User: The target is a bacterial RelA/SpoT domain-containing protein.

Target sequence: MISKAHKSALKAFGEQEHRIKLFASTVLQFFVSHPGLSAEVHSVKIRVKGKDNLLGKLRRKKDLGITVSEDNLFKVITDLAGVRVFHIHAAQFKKIHDAIMTQVNSGDWVLGENPKVFSWDPEADEFFRGLGFEPEIRPTFYTSVHYLVRPSAESDLCCEIQVRTLFEEIWGEIDHSMNYPQPVQSIACREQLRALSKLVGTGGRLVDSIIRSRAEADTLNTSLGAASATSAIPAHSRKALASPAK

Starting binder: GDDDDDDEDEAMRRLERVLRPVIEFLVREGDEEALFFFLKAVLRPFGNIRIQRFLLQLLSRHGLGDVFVDAAMEAGDDYEDEEDAEERRRERRR

Folding the sequences together gives this model.
């Protein structure tokens, strides 16, 4: 049985769903069409919350003492639409963040709240704090960066942007498969999921390191090629010039 | 560097050459249901940013950007957000 308050909220959602979808579509298209993000973004997902999932959330809010109706739906429920932006390694995040903040600083989007970082990783902590975040550690070691954007300060509409690595998304899929519809009670499973998040973080840092090593090798090869061409050293002298040290 | 990018660009251009005539045929026939199904089928295994941009640009030129968005929504499923998962965990702790 659905309460009168929840029926009114579902009706209001239905009446606004076109506008919600339209705004979420503009957020999707911003990332997909952005000329400066081709090297940084792997892919983008979009969703609008289904009515059954919305009803479930309304019931959970009521169990926590919050009755949602048409009067407060769009104020209380801020994840009616979502866009996920995926990148492969940690270094790609900054340009994605800067693109989002350019939209915010120009007034094209208005932040509905301070952006949030969920991160357990001490090496990432300094980086995120340098960008103005206050990282939070979740007990599950969930990792993601969240932005809540509106098309204007006067709008009830919002879209939640989540920026993640593909590794972090895979972790989230595994967490969901183990804990939906009911969380597993095994302490071992929970600790293994936390350990998996640490492996995900380590993998991301290793990819960053691999990319830096390749760039350093390319720079060295260019410098050695240029030095060889300008010096015109005979082949046997090149052996003597090759760095014997170490 | 730039040489490796040329090889990837070539592969993506070949894929786009295959996709373009199929999409343009479906658009010309006015079969939006078949177009939606085709787009969804492409986006699930091949949905990187390059393909997403190509499809969006092509469909938008035909006034069908909304069909692209609909297909992207279906390909992405109705995923659970962390807030929903955390609320479920709180209920359990009671």
């Amino acid at each position: 049985m659905i309460s009168k308050a929840h029926k009114s909220a579902l009706k209001a959602f239905g009446e606004q769903e076109h506008r919600i979808k339209l705004f979420a579509s503009t957020v999707l298209q911003f990332f997909v069409s952005h000329p400066g993000l081709s090297a940084e973004v792997h892919s983008v997902k979009i969703r609008v919350k289904g009515k059954d999932n919305l009803l479930g959330k309304l019931r959970r809010k009521k169990d926590l003492g919050i009755t949602v109706s048409e009067d407060n739906l769009f104020k209380v429920i801020t994840d009616l639409a979502g866009v996920r932006v995926f990148h492969i390694h940690a270094a790609q995040f900054k340009k994605i963040h800067d693109a989002i903040m350019t939209q915010v600083n120009s007034g094209d989007w208005v932040l509905g709240e301070n952006p949030k970082v969920f991160s357990w990783d001490p090496e990432a902590d300094e980086f995120f704090r340098g960008l103005g975040f206050e990282p939070e550690i979740r007990p599950t070691f969930y990792t993601s960066v969240h932005y809540l954007v509106r098309p204007s300060a006067e709008s009830d509409l919002c879209c939640e942007i989540q920026v993640r690595t593909l590794f972090e998304e895979i972790w989230g899929e595994i967490d969901h498969s183990m804990n939906y519809p009911q969380p597993v009670q095994s302490i071992a499973c929970r600790e293994q999921l936390r350990a998996l998040s640490k492996l995900v973080g380590t993998g991301g840092r290793l990819v960053d390191s691999i990319i830096r090593s390749r760039a350093e090798a390319d720079t060295l090869n260019t410098s050695l090629g240029a030095a060889s061409a300008t010096s015109a050293i005979p082949a046997h002298s090149r052996k003597a010039l090759a760095s014997p040290a170490k | 560097g730039d040489d490796d990018d040329d090889d990837e660009d070539e592969a993506m251009r070949r894929l786009e050459r295959v996709l373009r005539p199929v999409i343009e045929f479906l658009v010309r026939e006015g079969d939006e249901e078949a177009l939606f199904f085709f787009l969804k089928a492409v986006l699930r295994p091949f949905g990187n940013i390059r393909i997403q941009r190509f499809l969006l640009q092509l469909l938008s030129r035909h006034g069908l950007g909304d069909v692209f968005v609909d297909a992207a929504m279906e390909a992405g499923d109705d995923y659970e957000d962390e807030e929903d998962a955390e609320e479920r965990r709180r209920e359990r702790r009671r």

Expert: All structures and effects on binding here are computed predictions, not measurements.

User: What do A72P, Y79I, E82D and R92H do to the binder?

Expert: Predicted affinity is far lower, and the mutant cannot be placed reliably. In the starting design, which stays the running best, binder Y79 lies against target R47 and R84, and binder E82 pairs with target R138. Losing the aromatic ring or putting proline into helix 4 could be responsible, but the four replacements are not separated.

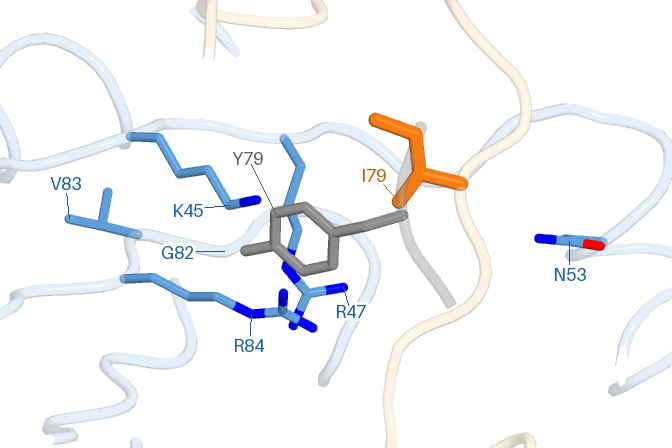
Y79I near target R47 and R84, with the old side chain gray, the new one orange and target residues blue. The close-ups each come from a single predicted structure, whose polar contacts are dashed; the text follows the consensus of the predictions, so the two can differ.

User: What about M73L with D81E?

Expert: Predicted affinity is higher, so both are carried forward. The binder shifts, and its L73 rests on target I46 and R47, where methionine touched K21, I46 and V48. Binder D81 had a salt bridge to target R47 but sat near the target's acidic D79 and E160; glutamate only grazes target H176 and Y180. Relief of that repulsion may contribute.

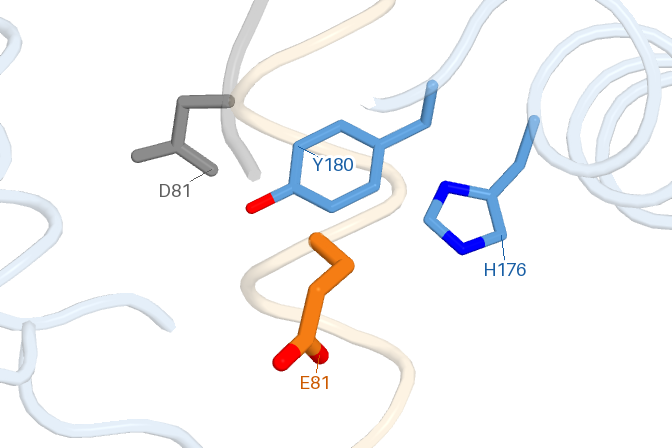
D81E near target H176 and Y180, with the old binder laid onto the new pose.

User: And adding N48T, E87D and R94P?

Expert: This mutant has higher predicted affinity and becomes the running best. The shorter acid at binder 87 keeps its salt bridge to target K57 and exchanges target R60 for K49. In the binder's loops, T48 remains marginal to the interface and P94 gives up a contact with target P139. Binder D70 and E80 also gain salt bridges, to target K21 and R47, so better charge pairing is a possible explanation.

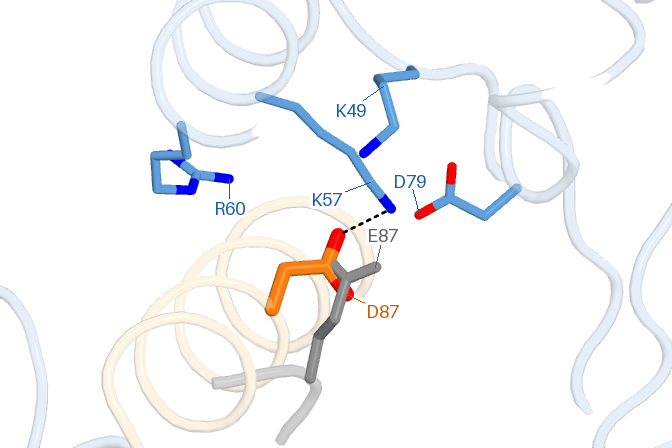
E87D among target K49, K57, R60 and D79.

User: How do G65V and G76N fare?

Expert: They give higher predicted affinity, and both are kept. Neither glycine had a lasting contact. Now binder N76 lies against target K45 and hydrogen-bonds to the backbone of I46 on the same strand, while binder V65 brushes target S25 and Q29. Replacing flexible glycines may also steady helix 4.

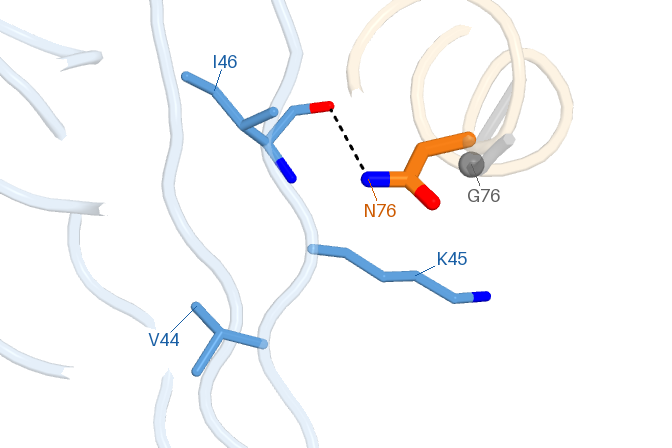
G76N beside target V44, K45 and I46.

User: What happens with V65H, D87E, R90H and R92Q?

Expert: Predicted affinity is lower than for the running best. Binder E87 pairs with target R60 instead of K49, and binder Q92 loosens the contact with target P183. Binder H90 replaces a repulsion from target R138 with a hydrogen bond, which looks favorable. Losses such as the bridge from binder E80 to target R47 may outweigh it.

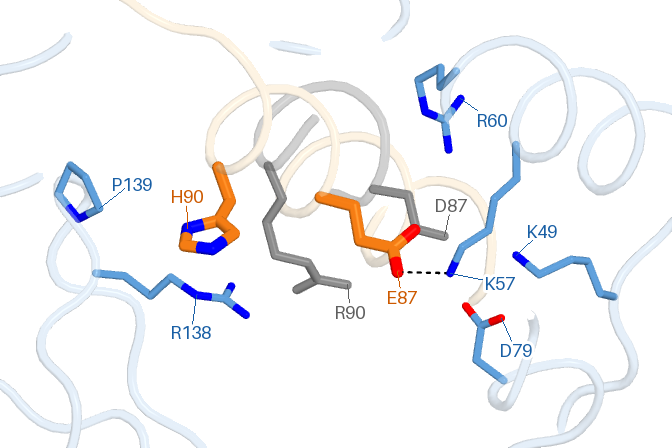
D87E and R90H with target K49, K57, R60 and R138.

User: Does Q52W with E80D change anything?

Expert: Predicted affinity is about the same, so the running best stands. Binder W52 spreads over target L28, V32 and V44 but loses glutamine's hydrogen bond to the V44 backbone, perhaps an even trade. Binder D80 preserves glutamate's salt bridge to target R47 and its hydrogen bonds to target G50 and N53.

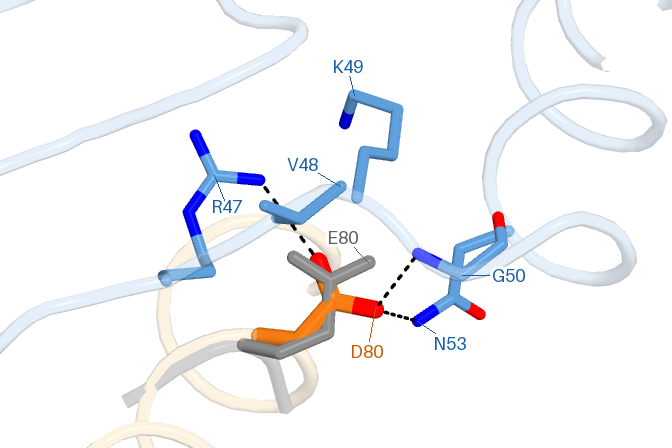
E80D beside target R47, K49, G50 and N53.

User: What of N76D, E82D and A85G?

Expert: The result is lower predicted affinity, with the binder repositioned. Its D76 gains a salt bridge to target K45 but loses the backbone hydrogen bond to I46. The shorter acid at binder 82 no longer contacts target R84 or H176, and glycine at 85 removes the packing against target Y180. Any of these losses could matter.

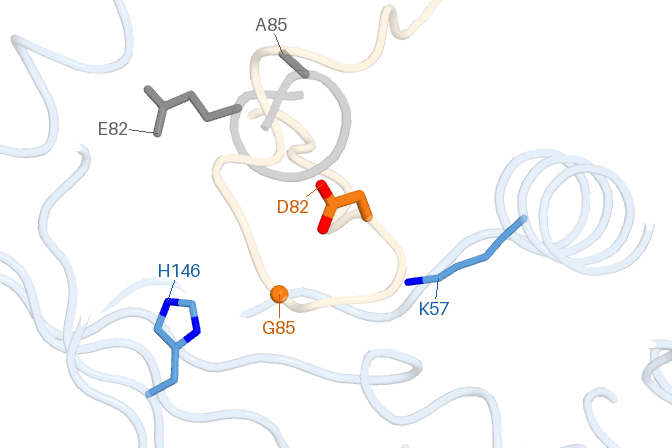
E82D and A85G with target K57 and H146, the old binder laid onto the new pose.

User: And Q52H, R53I and E83Y?

Expert: Predicted affinity comes out lower. Binder H52 and I53 both touch target V32, but the hydrogen bond from position 52 to target V44 disappears. Binder Y83 hydrogen-bonds to target D79 and E160, giving up glutamate's salt bridges to target R84 and R164. Binder Y79 also loses its hold on target G82 and V83, which suggests the new ring disturbs its neighbor.

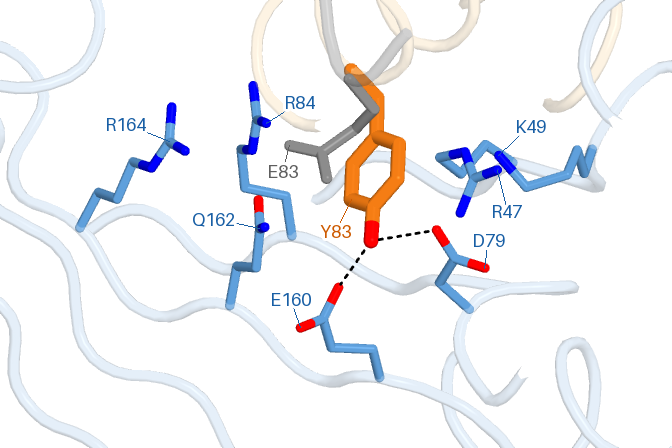
E83Y among target R47, D79, R84, E160 and R164.

User: What does A72I with E83P do?

Expert: This pair has lower predicted affinity too. Binder I72 reaches target L28, while binder P83 leaves the target's arginines for N179. The binding arrangement moves, and binder E80 loses its hydrogen bonds to target G50 and N53. Proline cannot donate a helical backbone hydrogen bond, so it may distort helix 4.

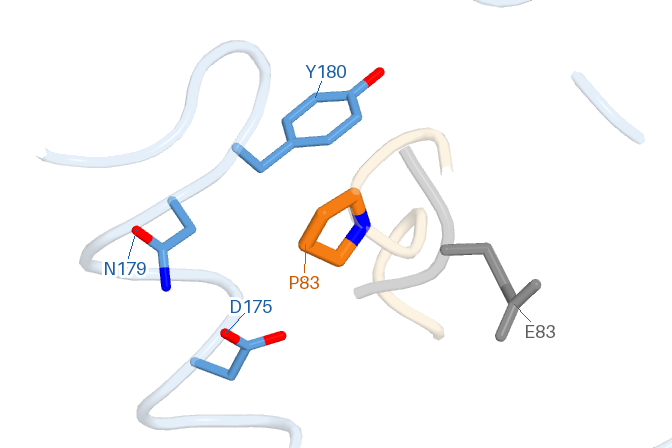
E83P near target D175, N179 and Y180, with the old binder laid onto the new pose.

User: How about R53D, A72R, E86K and E91L?

Expert: Predicted affinity is much lower, and no dependable complex emerges. In the running best, binder E86 pairs with target R164 and binder E91 with target R60, whereas binder R53 and A72 touch the target only lightly. Reversing one acid's charge and removing the other's probably suits this basic surface poorly, though the other replacements may share the blame.

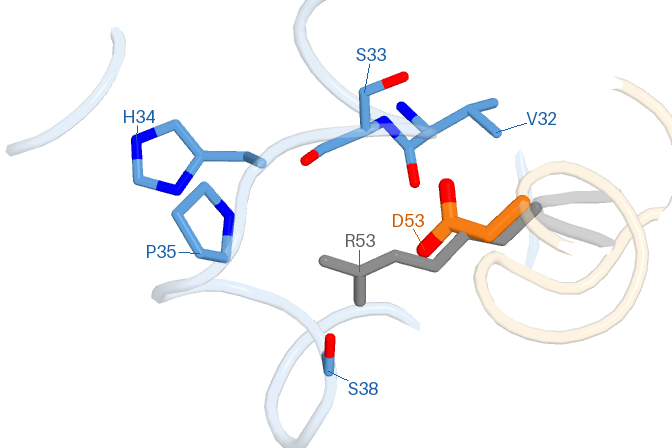
R53D near target V32, H34 and S38, with the mutant laid onto the earlier pose.

User: What follows from I49L and Y79W?

Expert: Lower predicted affinity, so neither is kept. Binder L49 retains the backbone hydrogen bond with target H42 but no longer packs against that residue. Binder W79 covers the same target residues as tyrosine, yet lacks its hydrogen bond to the backbone of target V83. Similar coverage may not make up for these finer losses.

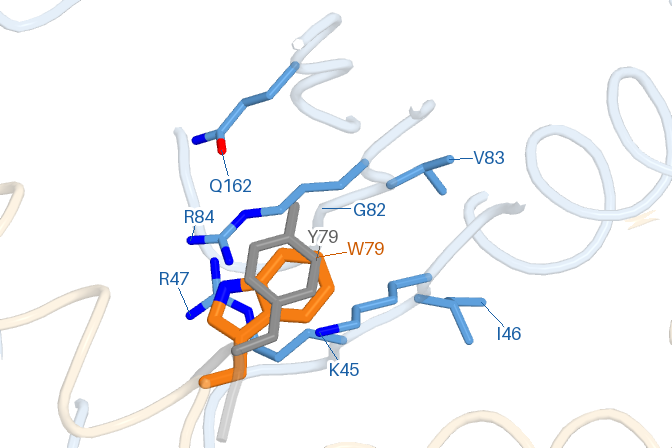
Y79W against target K45, I46, R47, G82, V83 and R84.

User: And Y79W together with L56I and F68D?

Expert: Here predicted affinity is far lower, with no trustworthy placement of the binder. Before the change, binder L56 rests on target Q29 and V32, and binder F68 only skims target L28. Since the other Y79W mutant still docks, L56I or F68D probably adds damage. A charge in place of phenylalanine might disrupt the binder's own packing.

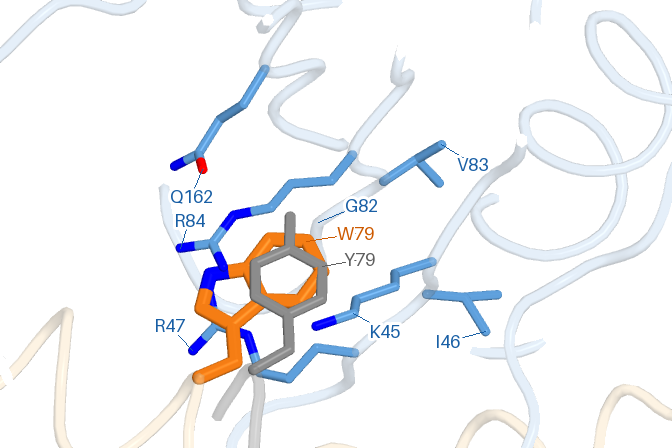
Y79W with target R47, V83, R84 and Q162.

User: What about P45E, F46H, E80D and E83A?

Expert: Predicted affinity is higher, and all four enter the running best. Binder positions 45 and 46 make no consistent target contact before or after, and D80 keeps glutamate's polar links. Binder A83 still touches target R47, losing bridges to target R84 and R164 but escaping repulsion from E160. Binder E86 now pairs with R84 instead. That rearrangement may help, though effects within the binder are also possible.

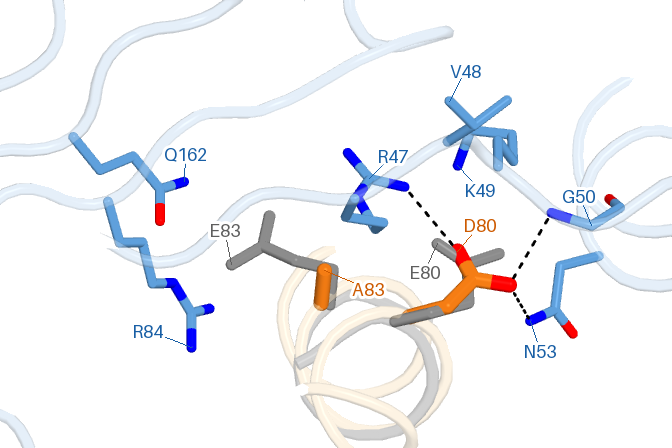
E80D and E83A with target R47, G50, N53, R84 and Q162.

User: How does L73I with E81Q compare?

Expert: Predicted affinity is essentially unchanged, and neither is adopted. Binder I73 keeps leucine's contacts with target K21 and I46 but not R47. Binder Q81 loses hydrogen bonds to target N53 and Y180, suggesting that these contribute little.

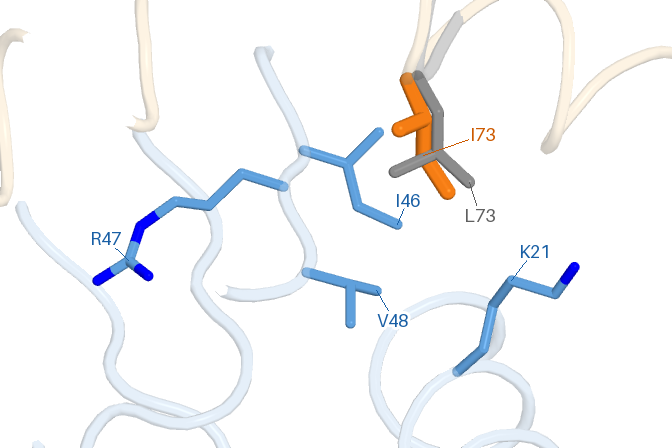
L73I beside target K21, I46, R47 and V48.

User: And D70L with R88Q?

Expert: The mutant is about level with the running best in predicted affinity and is set aside. Binder L70 loses the salt bridge to target K21. Binder Q88 leaves target Y180 but stays against target R60, now without charge repulsion. The effects may cancel, or each may be small.

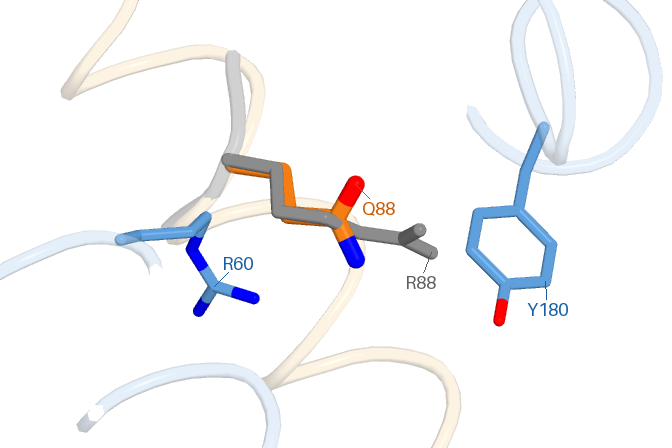
R88Q near target R60 and Y180.

User: What do I49D, D87N and E91P give?

Expert: Far lower predicted affinity, and no reliable bound arrangement. In the running best, binder I49 sits against target V32, V41 and H42, a largely nonpolar patch where aspartate would likely be costly. The other replacements remove acids paired with target K57 and R60 and put proline into a helix, so all three are suspects.

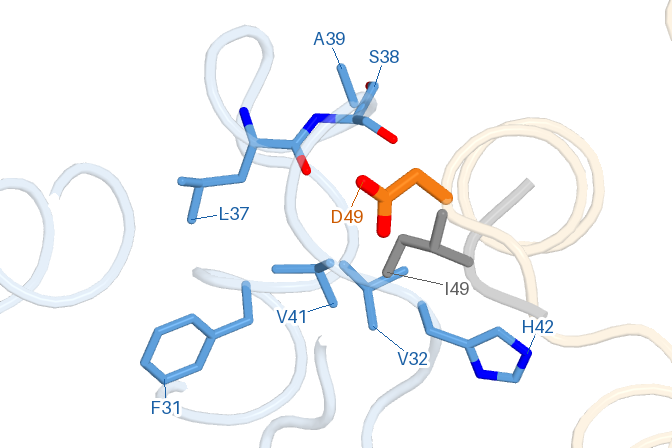
I49D near target V32, V41 and H42, with the mutant laid onto the earlier pose.

User: What is the effect of E86Q and R90D?

Expert: Predicted affinity hardly moves, leaving the running best in place. Binder Q86 still touches target Y142 but loses its bridges to target R84 and R164, while binder D90 gains one to target R138. The new pairing may compensate for the old ones.

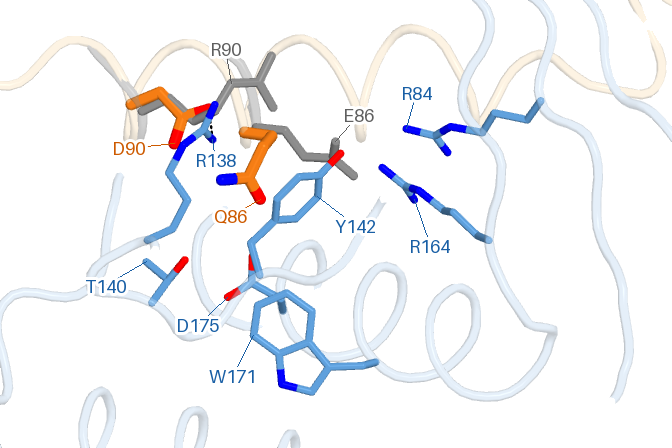
E86Q and R90D with target R84, R138, Y142 and R164.

User: And D80E, E81A and R93Y?

Expert: Predicted affinity is again similar, so none is kept. Either acid at binder 80 engages target R47, G50 and N53. Binder A81 loses glutamate's hydrogen bonds, while binder Y93 gains packing on target P139 and T140 and a backbone hydrogen bond to target R138, with no evident net benefit.

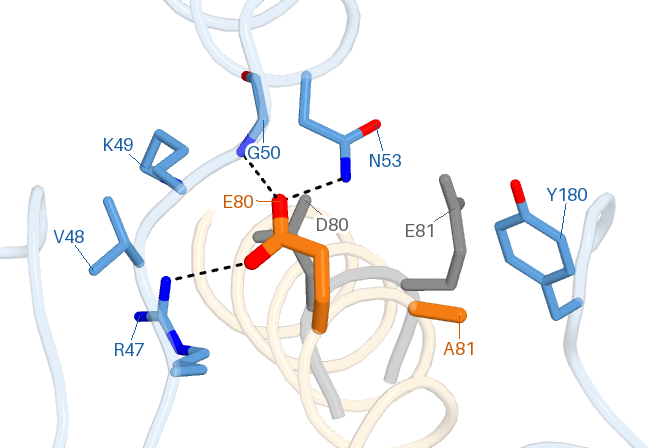
D80E and E81A with target R47, G50, N53 and Y180.

User: Which design is best overall?

Expert: The best is the running best: GDDDDDDEDEAMRRLERVLRPVIEFLVREGDEEALFFFLKAVLREHGTIRIQRFLLQLLSRHGLVDVFVDAALEANDDYDEEADAEDRRRERRP

It carries P45E, F46H, N48T, G65V, M73L, G76N, E80D, D81E, E83A, E87D and R94P. Its predicted affinity is far higher than the starting design's, and its interface is modelled with confidence.

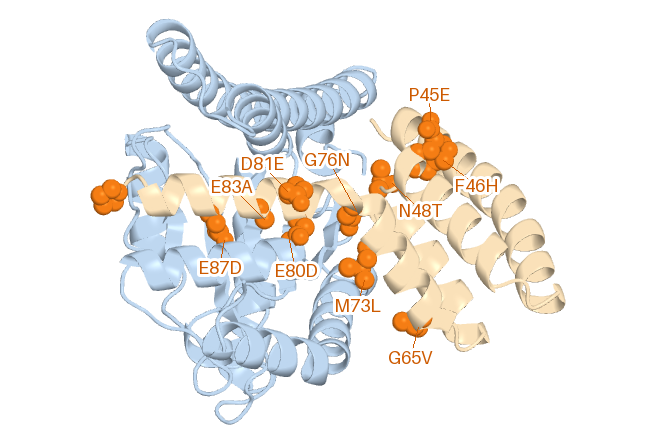
The final complex, with the target pale blue, the binder pale orange and side chains that differ from the start as orange spheres.

User: What does this target want from a binder?

Expert: The predictions favor three features, all inferred from grouped replacements. First, binder helix 3 offers nonpolar I49 and L56 to the patch around target V32, with hydrogen bonds from binder I49 and Q52 to the backbone of target H42 and V44.

Second, helix 4 covers target K45 to R47 with an aliphatic residue at binder 73, asparagine at 76 and tyrosine at 79. The latter two also hydrogen-bond to the target's backbone.

Third, binder acids meet the target's basic residues: either acid at 80 for R47, glutamate at 82 for R84, at 86 for R84 and R164 and at 91 for R60, and aspartate at 87 for K57. Small alanine suits binder 83, while positions 70, 81 and 88 appear tolerant.

The predictions disfavor mutants that put proline within helix 4, add charge at nonpolar binder positions 49 or 68, replace Y79, or remove several paired acids at once.